# Mutating an antibody Fv against the toxin RelE

The target is the addiction module toxin RelE: MHRLLFTTQAKKDYEALHGKLKAQVDKGLERICKNPHVGKPLGGELKGSRSERVSSFRIIYRIYEKTVEVLVLVIEHRKSVYGGH

The starting Fv, with each chain numbered sequentially: VH: EVQLQESGPSLVKPSQTLSLTCSVTGDSISNFFWSWIRKFPGNKLEYMGYISLGGKTSYHPSLKSRISITRDTSKNQYYLQLNSVTTEDTATYYCASYRGDVWGAGTTVTVSS VL: DIVLTQSPATLSVTPGDSVSLSCRASQSVDDFLHWYQQKSHESPRLLIKYASESLSGIPSRFSGSGSGTDFTLSINSVETEDFGMYFCQQILDNVGTFGGGTKLEIK

A model of the two together, with the target as the first chain:
Amino acid sequence: MHRLLFTTQAKKDYEALHGKLKAQVDKGLERICKNPHVGKPLGGELKGSRSERVSSFRIIYRIYEKTVEVLVLVIEHRKSVYGGH
Amino acid sequence: EVQLQESGPSLVKPSQTLSLTCSVTGDSISNFFWSWIRKFPGNKLEYMGYISLGGKTSYHPSLKSRISITRDTSKNQYYLQLNSVTTEDTATYYCASYRGDVWGAGTTVTVSS
Amino acid sequence: DIVLTQSPATLSVTPGDSVSLSCRASQSVDDFLHWYQQKSHESPRLLIKYASESLSGIPSRFSGSGSGTDFTLSINSVETEDFGMYFCQQILDNVGTFGGGTKLEIK
Repeated sequence: MHRLLFTTQAKKDYEALHGKLKAQVDKGLERICKNPHVGKPLGGELKGSRSERVSSFRIIYRIYEKTVEVLVLVIEHRKSVYGGH
Repeated sequence: EVQLQESGPSLVKPSQTLSLTCSVTGDSISNFFWSWIRKFPGNKLEYMGYISLGGKTSYHPSLKSRISITRDTSKNQYYLQLNSVTTEDTATYYCASYRGDVWGAGTTVTVSS
Repeated sequence: DIVLTQSPATLSVTPGDSVSLSCRASQSVDDFLHWYQQKSHESPRLLIKYASESLSGIPSRFSGSGSGTDFTLSINSVETEDFGMYFCQQILDNVGTFGGGTKLEIK
């Protein structure tokens, strides 16, 4: 299993989770740790990252195979509008 | 390897505050969620609450008015404070990881005059 | 409030028997249910995650099944080291409710 690491933003995102959504995200993080390639590869500005869907949210992360680590970048609502404040 | 150990008094008088410490080794407490669970006489388990990796708390509704979970990241410890205890708070208290995969050995607290 | 009801309260068996322990939820918890074992003088030990997910270091004779409201922990060919308490826990919400437990004891 890969070790989970969190960016400062991802720690804030994870801390804000409550109830069923937190349980679903925790299960998603466990899936990623068991098989980091379950998420879809991302392109564009997020190239090199992957996205794992969890309910209405997604977990965006990077894999570091040499150190057997997963870095969670953000946990965010799908279809969120970027570019606003 | 992560390890947890509870410490605190074994006897507390009714109406006083029960204070326990969980010492964590093998990882930083800032990286995970951490819980307090207790086991009553008669083998009933109660999930008391947790503290998040950012220091936010969530408490069992029946304890909300008298429970406090805090931490000191420099000591790698987190704490349970339970106010206004009664004999019904007599239990073995465990600290545990939020996911339930690591538990302390437990500490038995008796609330008695 | 989610209530978990475990049955039977006590189960007396001979080593080598295969057994099933029940946990029923008052409302659906999907598969957000864990199983724990607690032997005398020990802390609880996580056996099964998410109703049926096996764990490294847990003997393969332990398995879990079910979803929604009805869950089963199965032990194929009970060994003498398996006697003790078994608890289910729902992890759907932040309350984290435990069942009342099933005591597995030698016949």

All structures and binding outcomes here are predictions, untested by experiment.

## 1. Light Asn94

The first round mutates light asparagine 94 to aspartate, in CDR-L3, where the amide only grazes target Gly19. The variant is expected to be a stronger binder and becomes the baseline. Asp94 hydrogen-bonds to target His18 and the Gly19 backbone, suggesting that a carboxylate is the better acceptor for this loop.

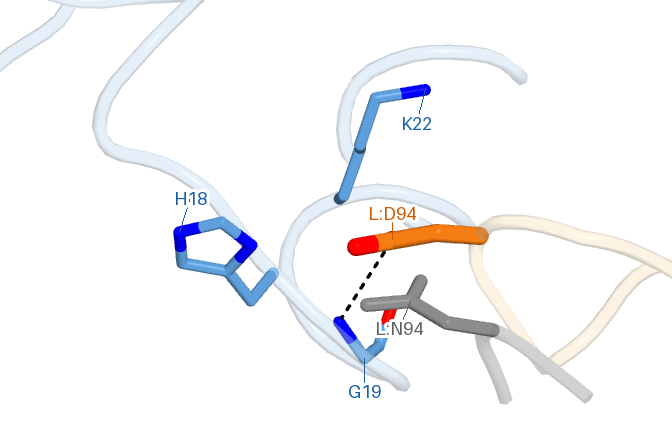
Light asparagine 94 to aspartate near target His18 and Gly19, with the old side chain gray, the new one orange and target residues blue. Dashes in these pictures mark polar contacts in a single prediction; the text follows the consensus of the predictions, so the two can differ.

## 2. Heavy Gly54

Heavy glycine 54 to glutamine alters a CDR-H2 residue that makes a backbone hydrogen bond with target Glu15. The score is essentially unchanged, and glycine stays. Gln54 keeps the bond and rests against target Lys11 and Glu15, but neighboring heavy Leu53 and Lys56 each lose a contact, perhaps offsetting the gain.

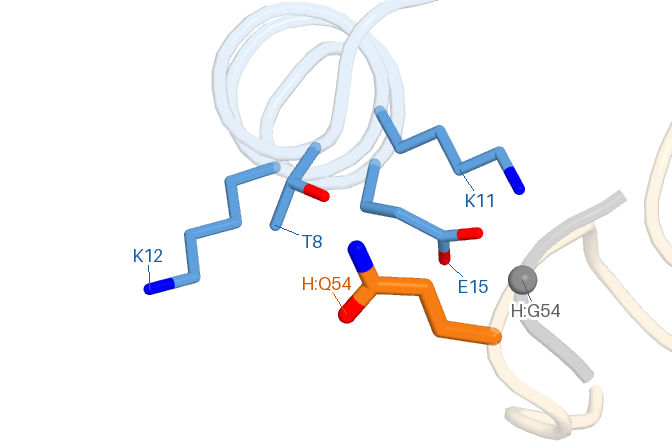
Heavy glycine 54 to glutamine near target Lys11 and Glu15.

## 3. Light Asp94

Light aspartate 94 to leucine replaces the partner of target His18 and Gly19. Predicted binding is far weaker, and the mutation is discarded. The complex cannot be modelled reliably. Since both asparagine and aspartate are accommodated, this position probably needs a small polar side chain.

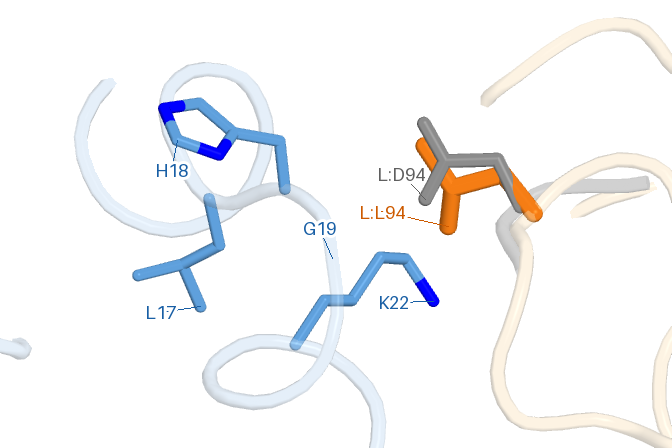
Light aspartate 94 to leucine near target His18 and Gly19.

## 4. Light Tyr50

In CDR-L2, light tyrosine 50 to glutamine replaces a ring that lies against target Lys27 and Glu30 and hydrogen-bonds to the latter. The variant is far inferior by the score and is dropped. No dependable binding geometry emerges. Glutamine can hydrogen-bond, so the ring's broad contact with the target helix is the likelier loss.

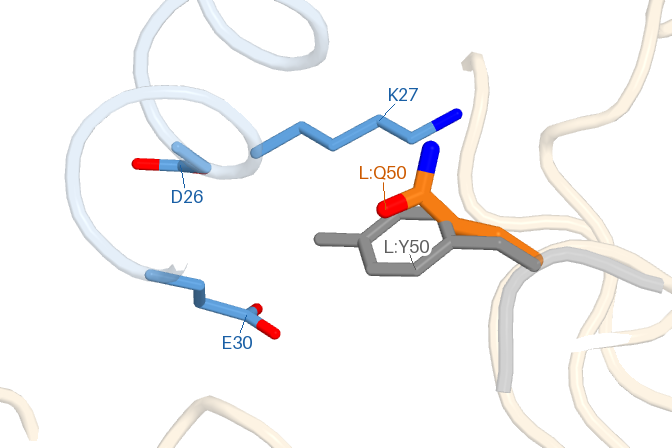
Light tyrosine 50 to glutamine, overlaid on the baseline pose near target Lys27 and Glu30.

## 5. Light Lys49

Light lysine 49 to asparagine changes a framework residue salt-bridged to target Glu30. Binding is expected to be about the same, so lysine remains. Asn49 hydrogen-bonds to Glu30 instead, while light Tyr50 loses its own bond to that residue. A neutral donor apparently suffices at position 49.

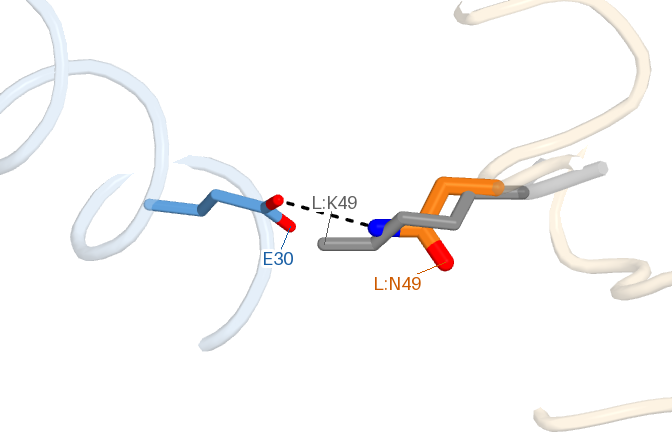
Light lysine 49 to asparagine beside target Glu30.

## 6. Heavy Asp27

Heavy aspartate 27 to tryptophan, in CDR-H1, replaces a salt-bridge partner of target Arg3. The variant scores level with the baseline and is not adopted. Trp27 lies against target Arg3 and Leu4, and heavy Ser30 gains a backbone hydrogen bond with target Lys11. These contacts may compensate for the lost ion pair.

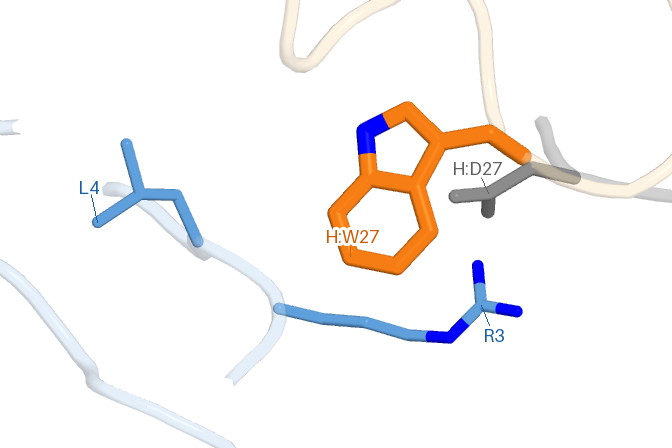
Heavy aspartate 27 to tryptophan near target Arg3 and Leu4.

## 7. Light Leu92

Light leucine 92 to aspartate changes a CDR-L3 side chain resting on target Lys20. A weaker binder is expected, and leucine is retained. Asp92 still touches Lys20 and adds a hydrogen bond between the backbones, but forms no salt bridge. Its charge may cost desolvation without finding a partner, although the contacts alone do not explain the decline.

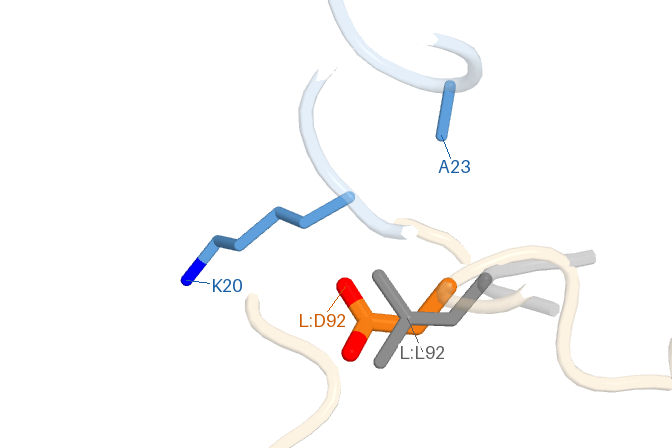
Light leucine 92 to aspartate near target Lys20 and Ala23.

## 8. Heavy Tyr50, light Asp30 and light Tyr50

This round combines heavy tyrosine 50 to proline, light aspartate 30 to asparagine and light tyrosine 50 to lysine. Beforehand, heavy Tyr50 brushes target Lys22, light Asp30 pairs with target Lys20, and light Tyr50 covers target Lys27 and Glu30. The combination is far inferior by the score and is rejected. Its placement on the target is uncertain. Losing light Tyr50 could suffice, given round 4, but the other mutations may contribute.

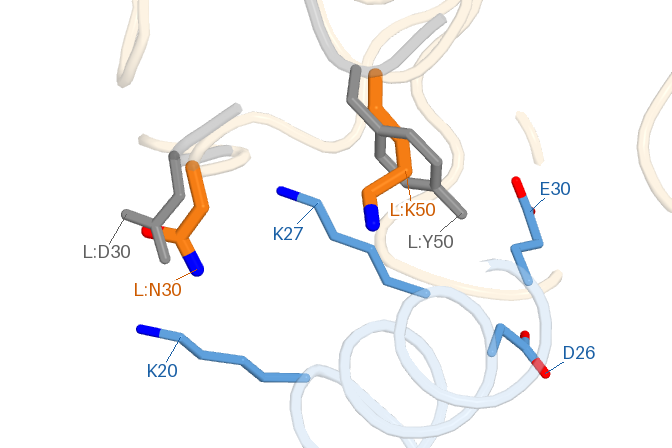
Light tyrosine 50 to lysine and light aspartate 30 to asparagine, overlaid on the baseline pose near target Lys20, Lys27 and Glu30.

## 9. Heavy Ser30 and Tyr98

Heavy serine 30 to aspartate accompanies heavy tyrosine 98 to glutamate, in CDR-H3. The serine skims target Lys11, and the tyrosine hydrogen-bonds to target Lys22. The pair is superior by the score, and both enter the baseline. Asp30 makes a backbone hydrogen bond with Lys11, while Glu98 forms a salt bridge with Lys22 despite approaching the similarly charged target Asp26. Acids plausibly suit these lysines, though neither mutation can be credited alone.

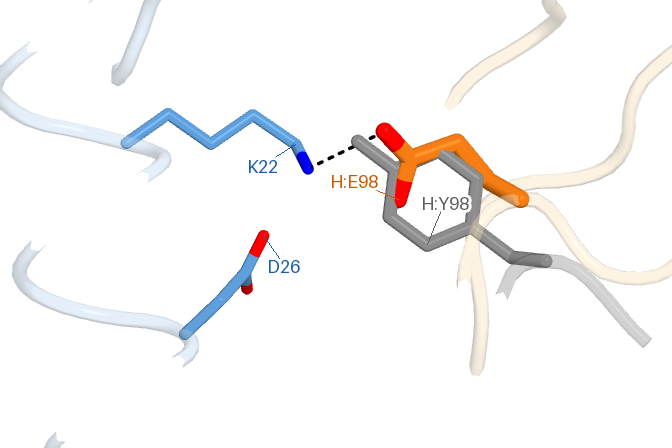
Heavy tyrosine 98 to glutamate near target Lys22 and Asp26.

## 10. Heavy Leu53 and Gly54

Heavy leucine 53 to valine is paired with heavy glycine 54 to methionine. The leucine contacts target Lys11, Tyr14 and Glu15, and the glycine now hardly meets Glu15. The variant is expected to be a much weaker binder, so neither is kept. Val53 loses Glu15, while Met54 touches Lys11 and Glu15 and makes a backbone hydrogen bond with the latter. Light Phe32 also loses target Lys27, hinting that the altered loop shifts the wider interface.

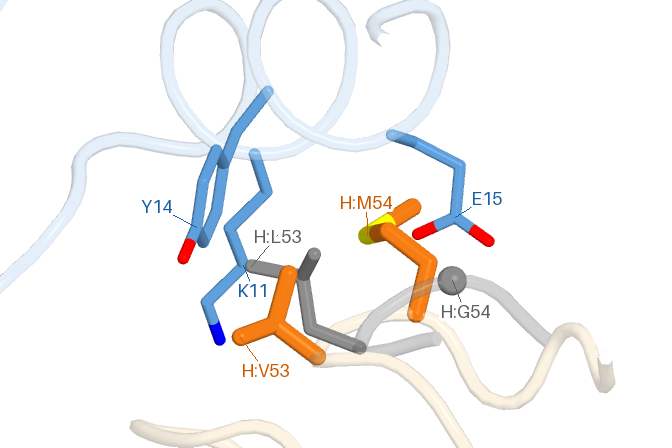
Heavy leucine 53 to valine and glycine 54 to methionine near target Lys11, Tyr14 and Glu15.

## 11. Heavy Asp30, heavy Gly54 and light Leu92

Here the mutations are heavy aspartate 30 to threonine, heavy glycine 54 to glutamine and light leucine 92 to valine. The old residues respectively hydrogen-bond to target Lys11, graze target Glu15 and lean on target Lys20. The result is inferior by the score, and the baseline stands. Thr30 loses the Lys11 bond, while Gln54 and Val92 gain backbone hydrogen bonds with Glu15 and Lys20. Val92 gives up leucine's packing, and light Phe32 shifts from target Lys27 to Lys20. The losses may outweigh the gains, but cannot be separated.

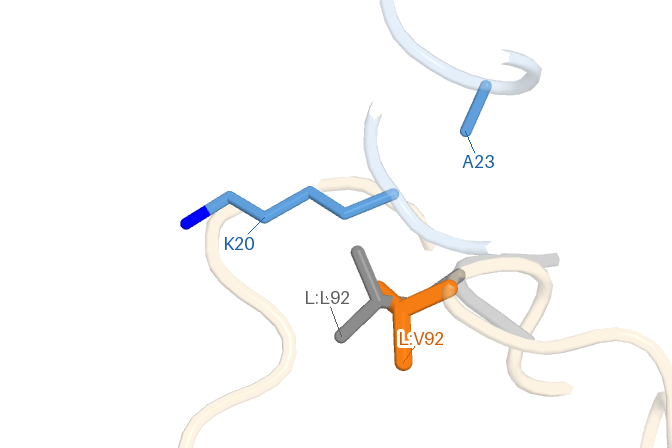
Light leucine 92 to valine near target Lys20 and Ala23.

## 12. Heavy Gly54

Heavy glycine 54 to alanine adds a methyl group where contact with target Glu15 is marginal. Weaker binding is predicted, and glycine stays. Ala54 touches Glu15 and makes a backbone hydrogen bond with it, so the contacts do not explain the result. Nor does simple crowding, since the larger glutamine is neutral in round 2.

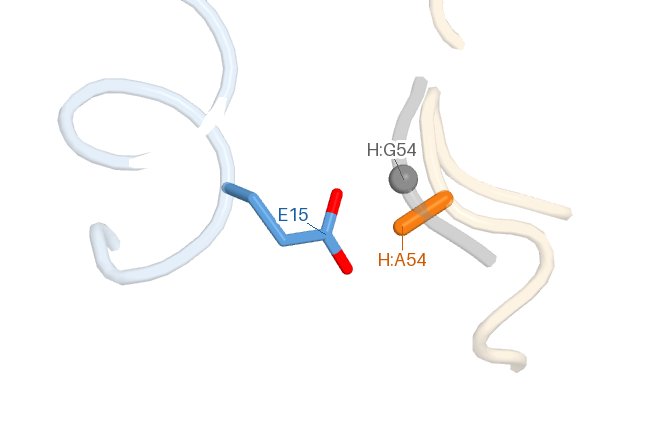
Heavy glycine 54 to alanine beside target Glu15.

## 13. Heavy Phe33 and Arg99

Heavy phenylalanine 33 to histidine, in CDR-H1, joins heavy arginine 99 to lysine, in CDR-H3. The phenylalanine lies against target Tyr14 and Lys22, and the arginine only brushes target Leu4, Tyr14 and Leu29. The score hardly moves, and neither is adopted. His33 keeps only Tyr14, Lys99 has no lasting partner, and heavy Gly54 regains its bond with target Glu15. Neither original side chain appears essential.

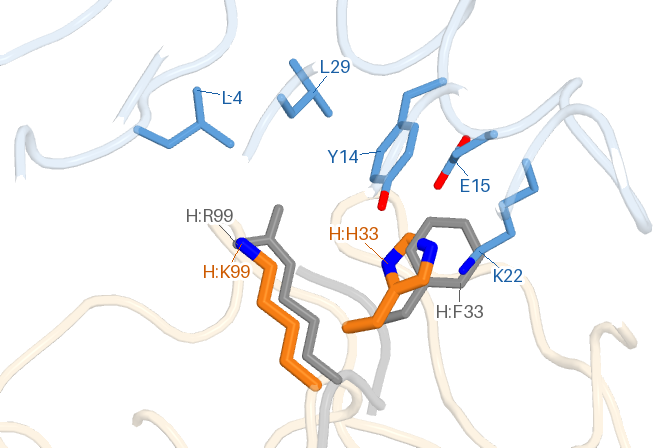
Heavy phenylalanine 33 to histidine and arginine 99 to lysine near target Leu4, Tyr14 and Lys22.

## 14. Heavy Asp30, heavy Phe33 and light Leu92

This round tries heavy aspartate 30 to serine, heavy phenylalanine 33 to proline and light leucine 92 to alanine. On the target, the aspartate hydrogen-bonds to Lys11, the phenylalanine meets Tyr14 and Lys22, and the leucine meets Lys20. Comparable binding is expected, leaving the baseline in place. Ser30 and Pro33 retain only faint contacts, while Ala92 still touches Lys20 and bonds to its backbone. New contacts from heavy Leu53 to target Phe6 and heavy Gly54 to target Glu15 may compensate.

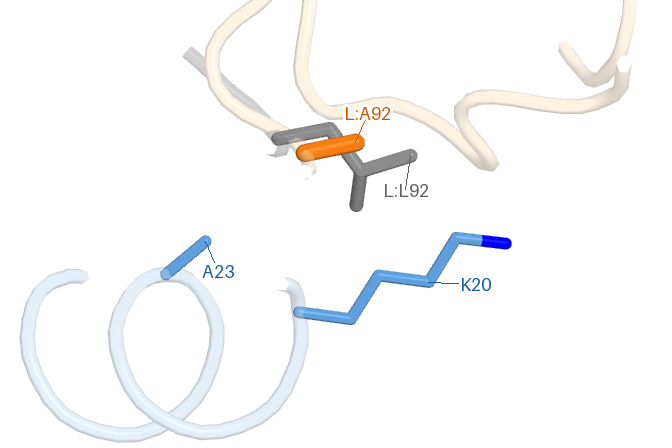
Light leucine 92 to alanine near target Lys20 and Ala23.

## 15. Heavy Phe33, Ser58 and Glu98

The heavy chain receives phenylalanine 33 to glutamate, serine 58 to tyrosine and glutamate 98 to tyrosine. Phe33 contacts target Tyr14 and Lys22, Ser58 in CDR-H2 has no stable partner, and Glu98 pairs with Lys22 close to target Asp26. The variant is expected to be a stronger binder, and all three are carried forward.

Glu33 takes over the Lys22 salt bridge and hydrogen-bonds to Tyr14, though it lies near the acidic target Glu15. Tyr98 rests against Lys22, Tyr58 makes no consistent contact, and heavy Arg99 gains a salt bridge with Asp26. Moving the acid from 98 to 33 plausibly satisfies Lys22 while relieving repulsion at Asp26, but no mutation is tested alone.

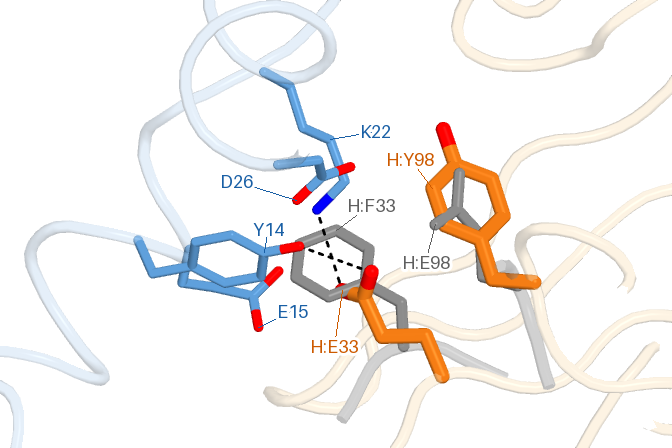
Heavy phenylalanine 33 to glutamate and glutamate 98 to tyrosine near target Tyr14, Glu15, Lys22 and Asp26.

## 16. Heavy Asp30 and Arg99

Heavy aspartate 30 to threonine comes with heavy arginine 99 to lysine. The aspartate now only skims target Lys11, and the arginine is salt-bridged to target Asp26. By the score the variant matches the baseline, which is retained. Thr30 is similarly peripheral and Lys99 holds no contact, suggesting that the Asp26 bridge contributes little.

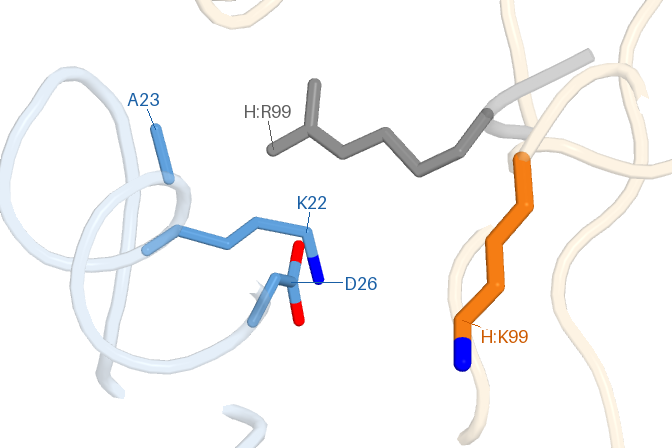
Heavy arginine 99 to lysine near target Lys22 and Asp26.

## 17. Heavy Tyr50, heavy Ser52 and light Phe32

Heavy tyrosine 50 to isoleucine and heavy serine 52 to aspartate, in CDR-H2, join light phenylalanine 32 to leucine, in CDR-L1. The tyrosine contacts target Lys22, the serine hydrogen-bonds to target Glu15, and the phenylalanine spans target Ala23, Gln24 and Lys27. A far weaker binder is expected, and all are discarded. Ile50 loses its contact, Asp52 sets a negative charge against Glu15, and Leu32 reaches only target Lys20 and Ala23. Light Glu53 also loses its bridge to target Lys34. Repulsion and reduced packing may both contribute.

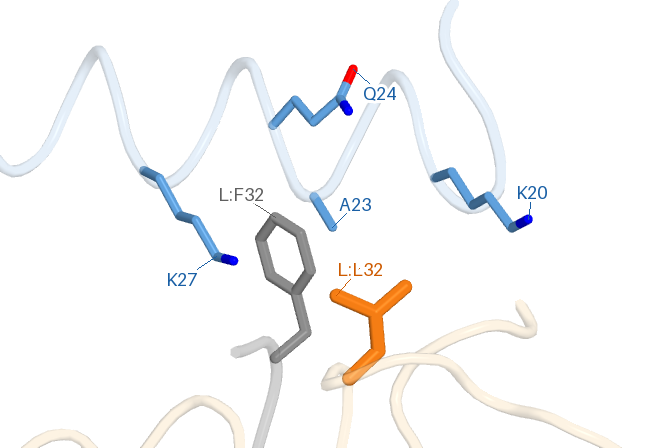
Light phenylalanine 32 to leucine near target Lys20, Ala23, Gln24 and Lys27.

## The resulting design and the preferences of RelE

The best design is that of round 15: VH: EVQLQESGPSLVKPSQTLSLTCSVTGDSIDNFEWSWIRKFPGNKLEYMGYISLGGKTYYHPSLKSRISITRDTSKNQYYLQLNSVTTEDTATYYCASYRGDVWGAGTTVTVSS VL: DIVLTQSPATLSVTPGDSVSLSCRASQSVDDFLHWYQQKSHESPRLLIKYASESLSGIPSRFSGSGSGTDFTLSINSVETEDFGMYFCQQILDDVGTFGGGTKLEIK

It differs from the start at heavy Asp30, Glu33 and Tyr58 and light Asp94. It is far superior to the start by the score, and its interface is modelled with confidence.

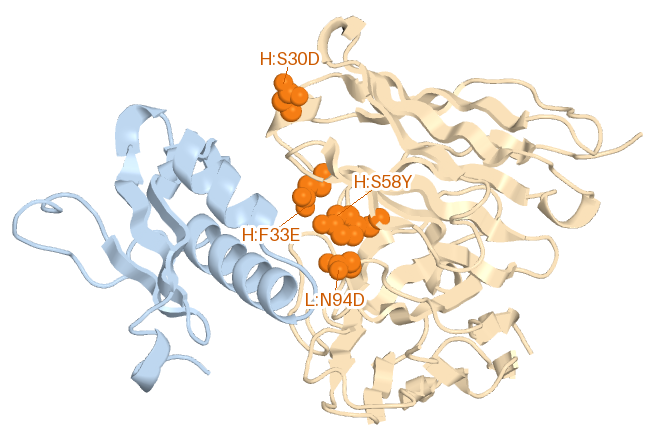
The final complex, with the target pale blue, the binder pale orange and side chains that differ from the start as orange spheres.

The predictions favor acids placed where they find a partner. Light Asp94 at the target's His18–Gly19 loop is the one gain isolated to a single mutation. Heavy Glu33 pairs with target Lys22, and light Asp30, Asp31 and Glu53 pair with target Lys20, Lys27 and Lys34, though these four are never varied alone.

They also favor aromatic cover along the helix, most clearly light Tyr50 over target Lys27 and Glu30, probably supported by light Phe32 and by heavy Tyr50 and Tyr98 at target Lys22. Around target Tyr14 and Glu15, heavy Ser52, Leu53 and Gly54 are best left as a small donor, a hydrophobe and a glycine. Heavy positions 27, 30 and 99 and light position 49 appear more permissive.

The modelled results argue against leucine at light 94, losing the ring at light 50, aspartate at light 92 and alanine at heavy 54. More tentatively, they disfavor an acid that faces target Glu15 or Asp26 without a compensating salt bridge.